# Reading an Antibody Interface, One Mutation at a Time

The target is the molybdenum cofactor carrier from Diversisporales, a protein that binds the molybdenum cofactor; the sequence shown may be one domain of it. The binder is an antibody Fv, a heavy-chain and a light-chain variable domain. Every structure and every outcome here is a structure prediction model's opinion of the interface, not a laboratory measurement.

Target sequence: MLTIRSGGQTGVDRAALDAALSYNDNDDDNESFINVHVTGWCPKGRLAEDGQISLKYPLIETSTSLHSERTEWNIRDSDATLVILITTGSIPCHGTTFTIEKSKELHKPVKIITLDNNDNINNDSQVIQVIRWMNENKIKTLNVAGP

Starting design: VH: QVQLQQSGPGLVKPSGTLSLTCAVSGAPITSNYRLSWVRQSPGRGLEWIGGIILGTSTNYSPSLKSRVTMSVDQPKNQFSLHLTSVTAADTAVYYCARASRKTSYWGQGTLVTVSS VL: DIQLTQSPSSLSVSVGDRVTITCRASQAIQRFLAWYQQKPGKAPKLLLYAADKLASGVPSRFSGSGSGTDFTLTISSLQPEDFATYYCQHWDELSFFGGGTKVEIK

Predicted structure:
Amino acid sequence: MLTIRSGGQTGVDRAALDAALSYNDNDDDNESFINVHVTGWCPKGRLAEDGQISLKYPLIETSTSLHSERTEWNIRDSDATLVILITTGSIPCHGTTFTIEKSKELHKPVKIITLDNNDNINNDSQVIQVIRWMNENKIKTLNVAGP
Amino acid sequence: QVQLQQSGPGLVKPSGTLSLTCAVSGAPITSNYRLSWVRQSPGRGLEWIGGIILGTSTNYSPSLKSRVTMSVDQPKNQFSLHLTSVTAADTAVYYCARASRKTSYWGQGTLVTVSS
Amino acid sequence: DIQLTQSPSSLSVSVGDRVTITCRASQAIQRFLAWYQQKPGKAPKLLLYAADKLASGVPSRFSGSGSGTDFTLTISSLQPEDFATYYCQHWDELSFFGGGTKVEIK
């Protein structure tokens, strides 16, 4: 059973939740039969840059409105963290740096990948590396983060 | 077209073992589906017994776990149910099923009566 | 263990009525809920999966809603072929069925 965690912020956080929920709702004939569990901590008040996080995202509020608490709790409650960076137009944000540093502090595995919309071969290679990393570390609950 | 055909005895003595087989035609048994057994008794409705995802997992209903065994015979394209130490409470119509999240194929049902 | 509680246990209704059946899970199950229809002497037939997605060949008068713990099956205008027993099912590593709701002619 795979569980995806995210903090629900705009960008990578939200994209990870959307991808996992879309996988569970896929109606094509590939005969998908394994559910991907979606969860995560969000700040008290369900706060994000674009307002309140929609209730369609099955997130649980932390005790404070601090984004740092939400980030730490998601790292703590996962087997590992995947950080996704985007090379085009992206500026490293303070939250992404905090996630990497906190993962190391809590002794949780962290994998950093960089995706480029113009290089599908590189992106596919990094996906393969992520799958191997997850298998080698027996990761069942993955926190996903990025800008 | 996928079809499931059940076989096995319809009468089992108390304390004996209930054994049923489900033959699948129209597609091979693969790791892409859950192979399940479900039973239905008068007044209790549907009860999931267990499921196998070939090469991945075997899970049984917590209430039956101590008495149930399921297996797959891939060369014969069949899967089976064994329920030990049966009592009258195990009298039911038993169904096999092959399912994904969005599709399910069911056998015809087998009434199994537990009686002396 | 997850328990699914269906309400009501039975309904007496007329052709053309709007029918609403509820299913409540003992703990949050996200959208991992299916609905089945069963007629006497027949195997169950899948109606809806992922809480609100229609299975192939199911008429659009059937609809579903819900996420988390509270789920609803709706038949917008009951047809004669819709008299049956309806079950909700949580479908995950383990699976559990609700107790059923018998929809019968008034």

Residues are numbered sequentially along each chain, so the numbers may differ from standard antibody schemes.

The starting design sits over a mostly loop-shaped stretch of the target, from Y23 to H37, with M1 and P58 at the edges. This stretch is rich in acids (D25, D27, D29, E31) and also offers an exposed aromatic, F33. On the heavy chain, I53 in CDR-H2 rests against target F33, while R101 and K102 in CDR-H3 reach the loop, with K102 forming a salt bridge to target D29. On the light chain, R31 pairs with target D25, F32 nestles among target N24, N35 and H37, and W91 covers target F33.

Each design below tests one mutation on the parent sequence, meaning the best design so far. Try to answer each question before reading on.

## Heavy-chain R34Q

R34 lies in CDR-H1 and makes no steady contact with the target. In terms of predicted binding, is the heavy-chain R34Q variant an improvement or a regression over the parent sequence?

Result: A regression, by the model's prediction; the parent sequence stays as it was.

The new Q34 does gain a contact, lying against target F33. Elsewhere, though, light-chain D92 loses its H-bond to target N35, which may be part of the cost. The contacts don't settle the matter, because light-chain Y49 also picks up an H-bond to target D27.

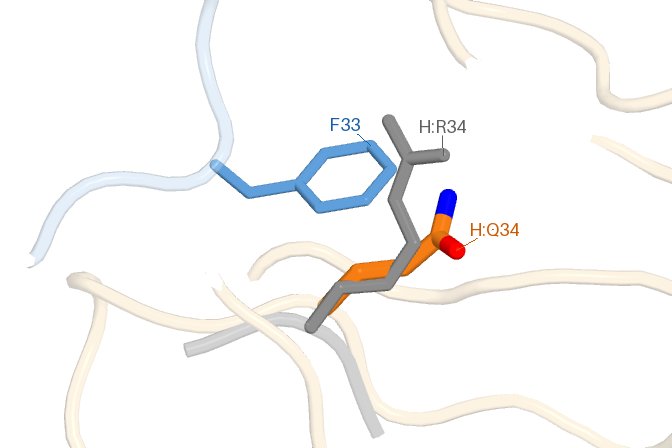
Heavy-chain R34Q beside target F33, with the old side chain in gray, the new one in orange and the target in blue. Here and below, any dashes link polar atoms that lie close in one sampled model; a bond that most other predictions lack is treated as absent in the text.

## Light-chain F32Y

F32, in CDR-L1, sits against target N24, N35 and H37. Would you be able to tell whether swapping it for tyrosine, which adds one hydroxyl to the ring, damages the interface?

Result: Yes, predicted binding suffers badly, and the parent sequence is kept.

The model can't settle on a reliable placement for this variant, so there are no new contacts to compare. One inference is that the added polar group is poorly accommodated where the plain ring fitted.

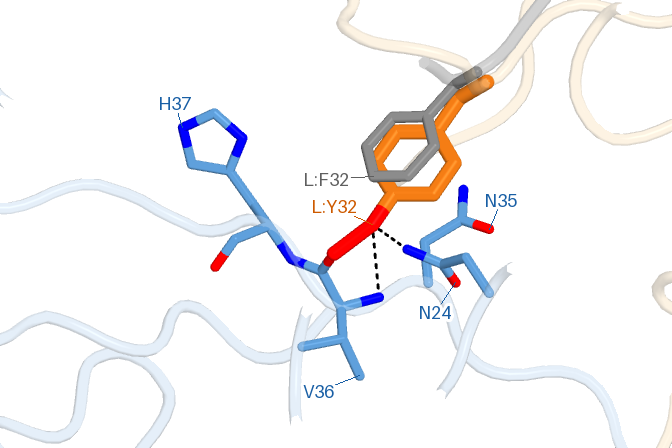
Light-chain F32Y near target N24, N35, V36 and H37.

## Light-chain R31N

R31, also in CDR-L1, forms a salt bridge with target D25. Asparagine is shorter and uncharged. Is R31N an upgrade over the parent sequence for predicted binding?

Result: No, it's a sideways move as predicted, and it is not carried forward.

N31 still reaches target D25, now through an H-bond instead of a salt bridge. Probably a polar partner for this acid is enough to hold the prediction level.

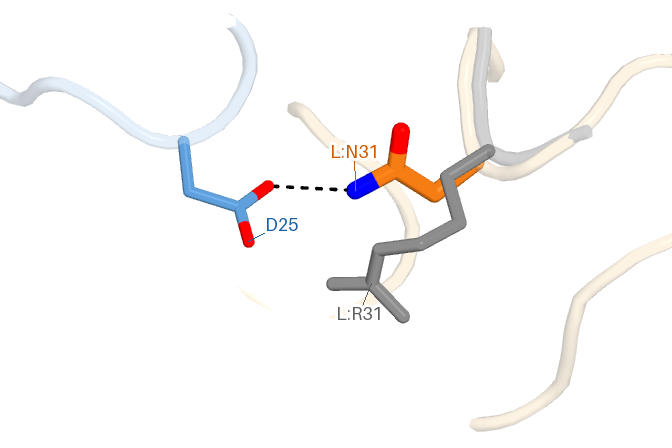
Light-chain R31N facing target D25.

## Light-chain W91R

W91, in CDR-L3, lies against target F33, and its backbone H-bonds to target N35. The mutation trades a large aromatic for a long, positively charged side chain. Does W91R raise predicted binding?

Result: It does, plainly, so W91R joins the parent sequence.

R91 keeps both of the tryptophan's contacts: the one with target F33 and the backbone H-bond to N35. Its positive charge may suit this acid-rich surface better, although no salt bridge appears. Around it, heavy-chain N32 and A99 gain contacts with target F33, while heavy-chain R101 and K102 and light-chain Q30 each give up a packing contact.

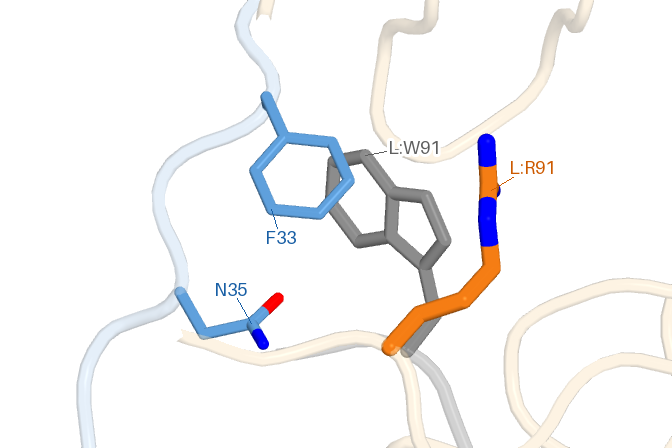
Light-chain W91R over target F33 and N35.

## Heavy-chain R98H

R98 opens CDR-H3 and has no steady contact with the target. Is changing it to histidine bad news for predicted binding?

Result: Neither good nor bad, the model predicts; the parent sequence stands.

H98 makes no steady contact either. A side chain that isn't engaging the target probably has little to lose.

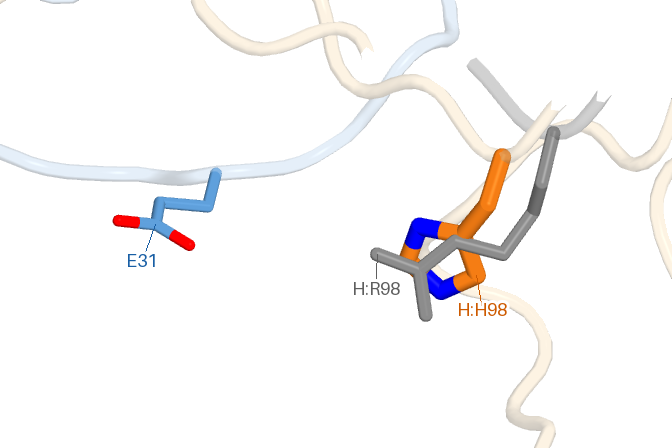
Heavy-chain R98H, with target E31 drawn nearby.

## Heavy-chain K102N

K102, in CDR-H3, now holds the backbone of target D27 through a side-chain H-bond. Asparagine is shorter and has no charge. Does K102N strengthen how the binder is predicted to hold onto the target?

Result: No, predicted binding stays roughly where it was, and lysine remains.

N102 keeps the H-bond to the backbone of D27, which may be why the swap costs so little. Heavy-chain R101 regains contact with target N24, while light-chain E93 drops its packing against target M1.

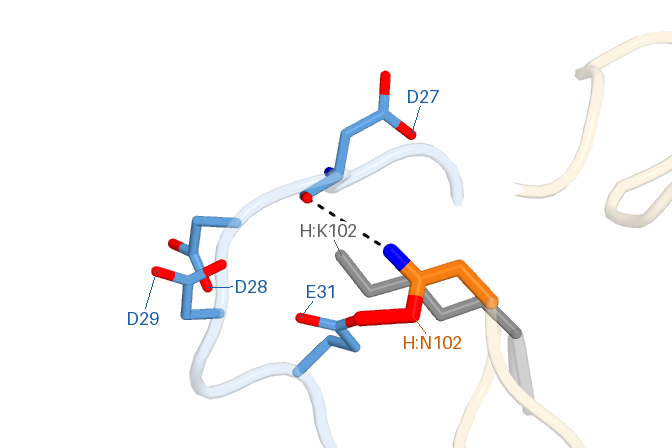
Heavy-chain K102N near target D27, D28, D29 and E31.

## Heavy-chain S100T

S100, in CDR-H3, rests against target E31. Threonine keeps the hydroxyl and adds a methyl group. In terms of predicted binding, is S100T an improvement or a regression?

Result: Neither; it is predicted to perform on par, and serine stays.

T100 still touches E31 and now meets target S32 too, while heavy-chain K102 lies against target D27 again. The change is small and conservative, and the extra contact doesn't shift the prediction.

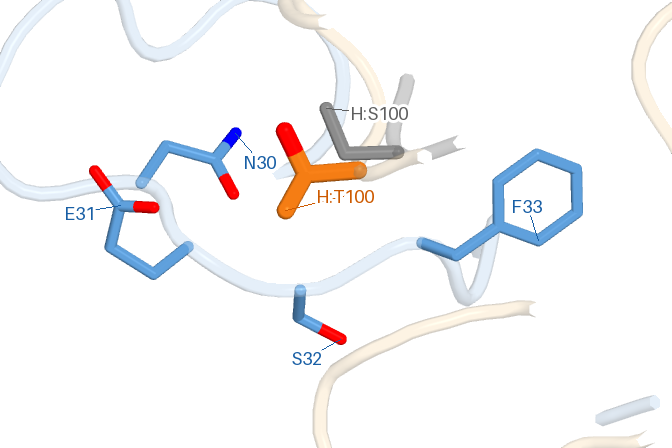
Heavy-chain S100T beside target N30, E31, S32 and F33.

## Heavy-chain Y33F

Y33, in CDR-H1, makes only glancing contact with target E31 and F33. Phenylalanine is the same ring without the hydroxyl. Does Y33F damage the interface?

Result: No, binding likely holds; the parent sequence is unchanged.

F33 on the heavy chain settles more firmly against target E31. In the parent's model the tyrosine hydroxyl makes no H-bond to the target, so removing it plausibly costs little.

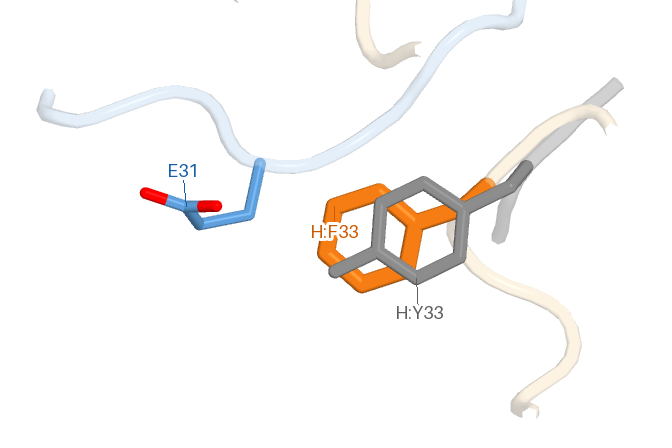
Heavy-chain Y33F next to target E31.

## Heavy-chain R101K

R101 sits deep in the CDR-H3 contact. It lies against target Y23 and F33, shares a backbone-to-backbone H-bond with target S32, and uses its side chain to H-bond the backbone of I34. Lysine keeps the positive charge on a slimmer side chain. Is R101K an upgrade, as predicted?

Result: Yes, it's a plain predicted upgrade, and it becomes part of the parent sequence.

K101 keeps its contact with target F33, the backbone pairing with S32 and the H-bond to the backbone of I34. It adds a side-chain H-bond to the backbone of S32 and exchanges Y23 for N24. The slimmer lysine may simply fit the loop better. Light-chain E93 loses its H-bond to the backbone of target M1, evidently an affordable loss.

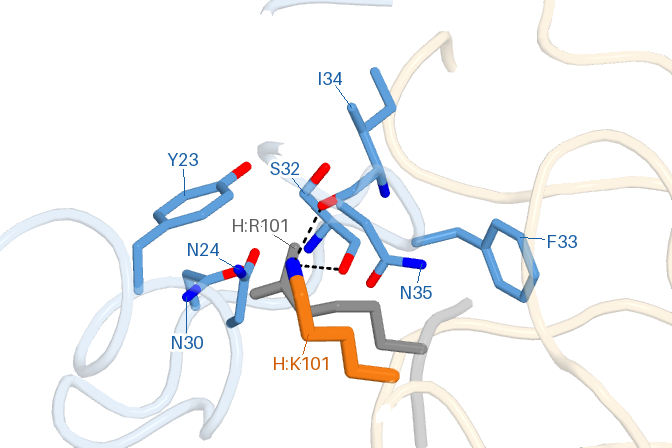
Heavy-chain R101K among target Y23, N24, N30, S32, F33, I34 and N35.

## Light-chain F32Y, on the new parent sequence

The same tyrosine returns, now with R91 on the light chain and K101 on the heavy chain. Does F32Y raise predicted binding this time?

Result: It doesn't; it lowers it by a large margin, and phenylalanine stays.

This time the model does place the side chain. Y32 keeps its contacts with target N24, N35 and H37, and adds H-bonds to N24 and to the backbone of V36. On paper that looks richer, so the contacts do not explain the drop. Light-chain D92 loses its H-bond to target N35, but a cost of burying the extra hydroxyl is also possible.

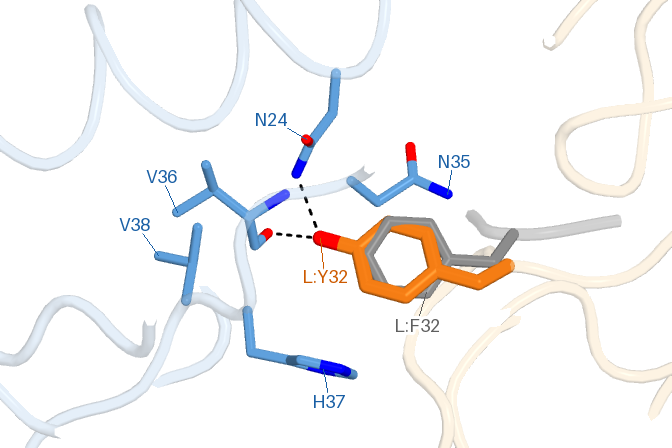
Light-chain F32Y near target N24, N35, V36, H37 and V38.

## Heavy-chain T56N

T56, in CDR-H2, only grazes target I34. Is replacing it with asparagine bad news for predicted binding?

Result: No, neither good nor bad by the prediction, and threonine is kept.

N56 grazes I34 just as lightly. With so little contact before or after, a flat outcome is unsurprising.

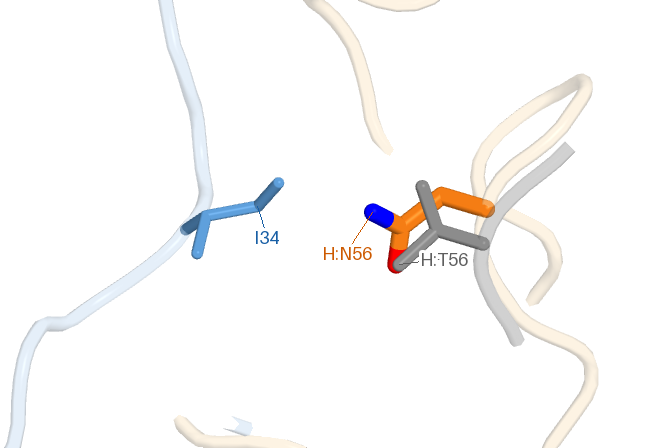
Heavy-chain T56N near target I34.

## Heavy-chain K101S

Serine at heavy-chain position 101 is short and uncharged. Does K101S strengthen the predicted hold on the target?

Result: No, binding is predicted to get weaker, and lysine stays.

S101 gives up lysine's contacts with target N24, F33, S32 and I34. It finds other H-bonds, to N26, to the backbone of N30 and, backbone to backbone, to E31. The likely problem is that a short side chain can't replace lysine's reach.

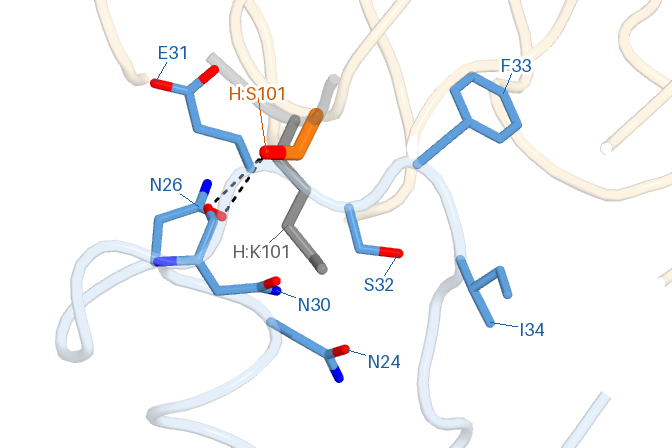
Heavy-chain K101S among target N24, N26, N30, E31, S32, F33 and I34.

## Light-chain F32S

Serine removes the ring at light-chain position 32 altogether. In terms of predicted binding, is F32S an improvement or a regression?

Result: A regression, and a large one in the prediction; F32 remains.

The model again fails to commit to a placement. Losing the aromatic surface that met target N24, N35 and H37 is the natural suspect.

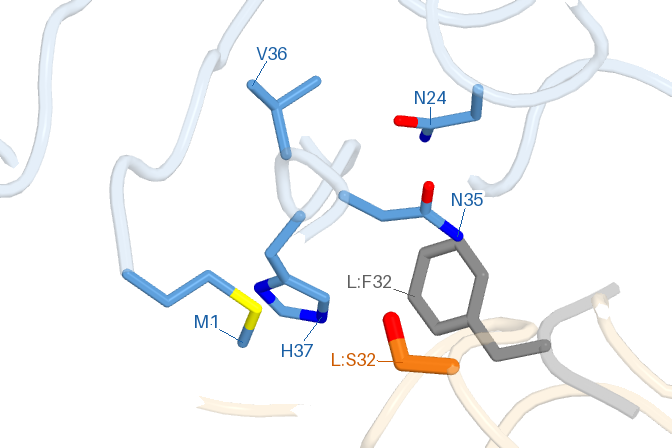
Light-chain F32S near target M1, N24, N35, V36 and H37.

## Light-chain R91L

Leucine at light-chain position 91 is greasy, like the original tryptophan, but smaller and without a ring. Does R91L damage the interface?

Result: Yes, predicted binding suffers heavily, and arginine holds its place.

L91 still touches target F33, but the backbone H-bond to N35 is gone, and light-chain D92 loses its own H-bond to N35. The loss of those polar links probably matters more than the contacts gained elsewhere, which include a salt bridge from light-chain K53 to target D27.

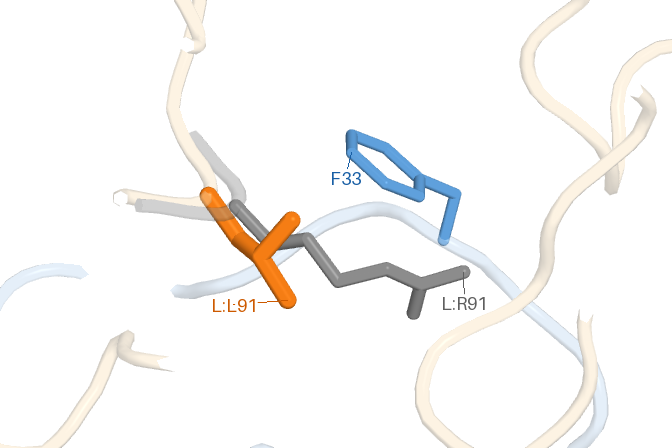
Light-chain R91L over target F33.

## Heavy-chain K101L

Leucine at heavy-chain position 101 has some bulk but no charge and no way to H-bond through its side chain. Is K101L a predicted upgrade?

Result: No, it's a steep predicted downgrade, and the parent sequence stays.

L101 keeps the backbone pairing with target S32 and the contact with F33. It loses the side-chain H-bonds to the backbone of S32 and I34, as a purely nonpolar side chain must. Heavy-chain K102 also drops its salt bridge with target D29.

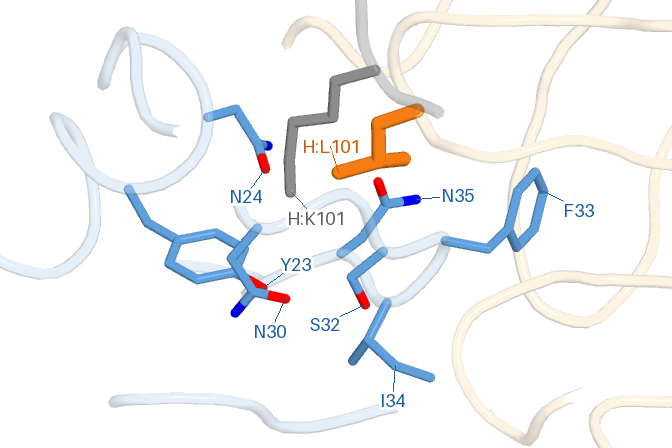
Heavy-chain K101L among target Y23, N24, N30, S32, F33, I34 and N35.

## Light-chain E93Y

E93, in CDR-L3, rests against target M1 at the rim. Does swapping the acid for a tyrosine raise predicted binding?

Result: It doesn't; predicted binding is flat, and glutamate stays.

Y93 leans on M1 just as E93 did. Preserving that one contact may be all this position needs.

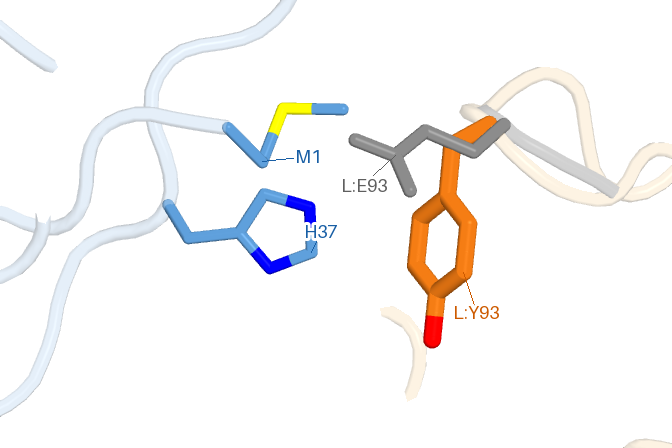
Light-chain E93Y near target M1 and H37.

## Light-chain R31E

Light-chain position 31 comes up again, this time with its charge reversed opposite target D25. Is R31E bad news for predicted binding?

Result: Yes, it's bad news in the prediction, and arginine is kept.

E31 on the light chain places a negative charge close to the negative D25, where a salt bridge used to be. Repulsion between like charges is the likely reason. Light-chain Q30 gains contact with target H37, but that doesn't rescue the prediction.

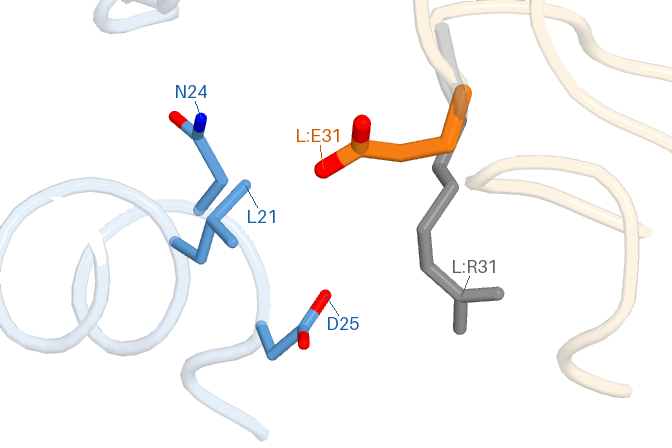
Light-chain R31E near target L21, N24 and D25.

## The final design

The overall best is the starting design with two mutations, light-chain W91R and heavy-chain R101K. It is predicted to bind far better than the start, with moderate confidence in the modelled interface.

Final design: VH: QVQLQQSGPGLVKPSGTLSLTCAVSGAPITSNYRLSWVRQSPGRGLEWIGGIILGTSTNYSPSLKSRVTMSVDQPKNQFSLHLTSVTAADTAVYYCARASKKTSYWGQGTLVTVSS VL: DIQLTQSPSSLSVSVGDRVTITCRASQAIQRFLAWYQQKPGKAPKLLLYAADKLASGVPSRFSGSGSGTDFTLTISSLQPEDFATYYCQHRDELSFFGGGTKVEIK

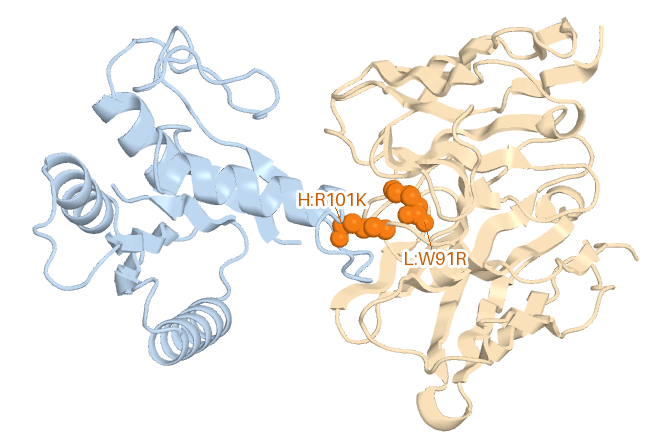
The whole final complex, with the target in pale blue, the binder in pale orange and the side chains that differ from the start as orange spheres.

## What this target wants from a binder

The predictions favor a binder that brings positive charge and H-bonding side chains to the acidic loop, plus one well-placed aromatic ring.

At heavy-chain position 101, they favor lysine: long, charged and able to H-bond the backbone of target S32 and I34. Arginine is second best, while short serine and greasy leucine both lose ground.

At light-chain position 91, they favor arginine over target F33. Tryptophan is workable, but leucine is to be avoided.

At light-chain position 32, they favor phenylalanine and nothing else tried. Tyrosine fails on two different parent sequences, even when its contacts look good, so a longer list of contacts is no guarantee.

At light-chain position 31, opposite target D25, arginine or asparagine will do, but a negative charge should be avoided.

Heavy-chain R34 is best left alone as far as glutamine is concerned, though the reason is unclear. The single changes tried at heavy-chain positions 33, 56, 98, 100 and 102 and at light-chain position 93 leave the prediction level, which suggests some freedom there for similar swaps.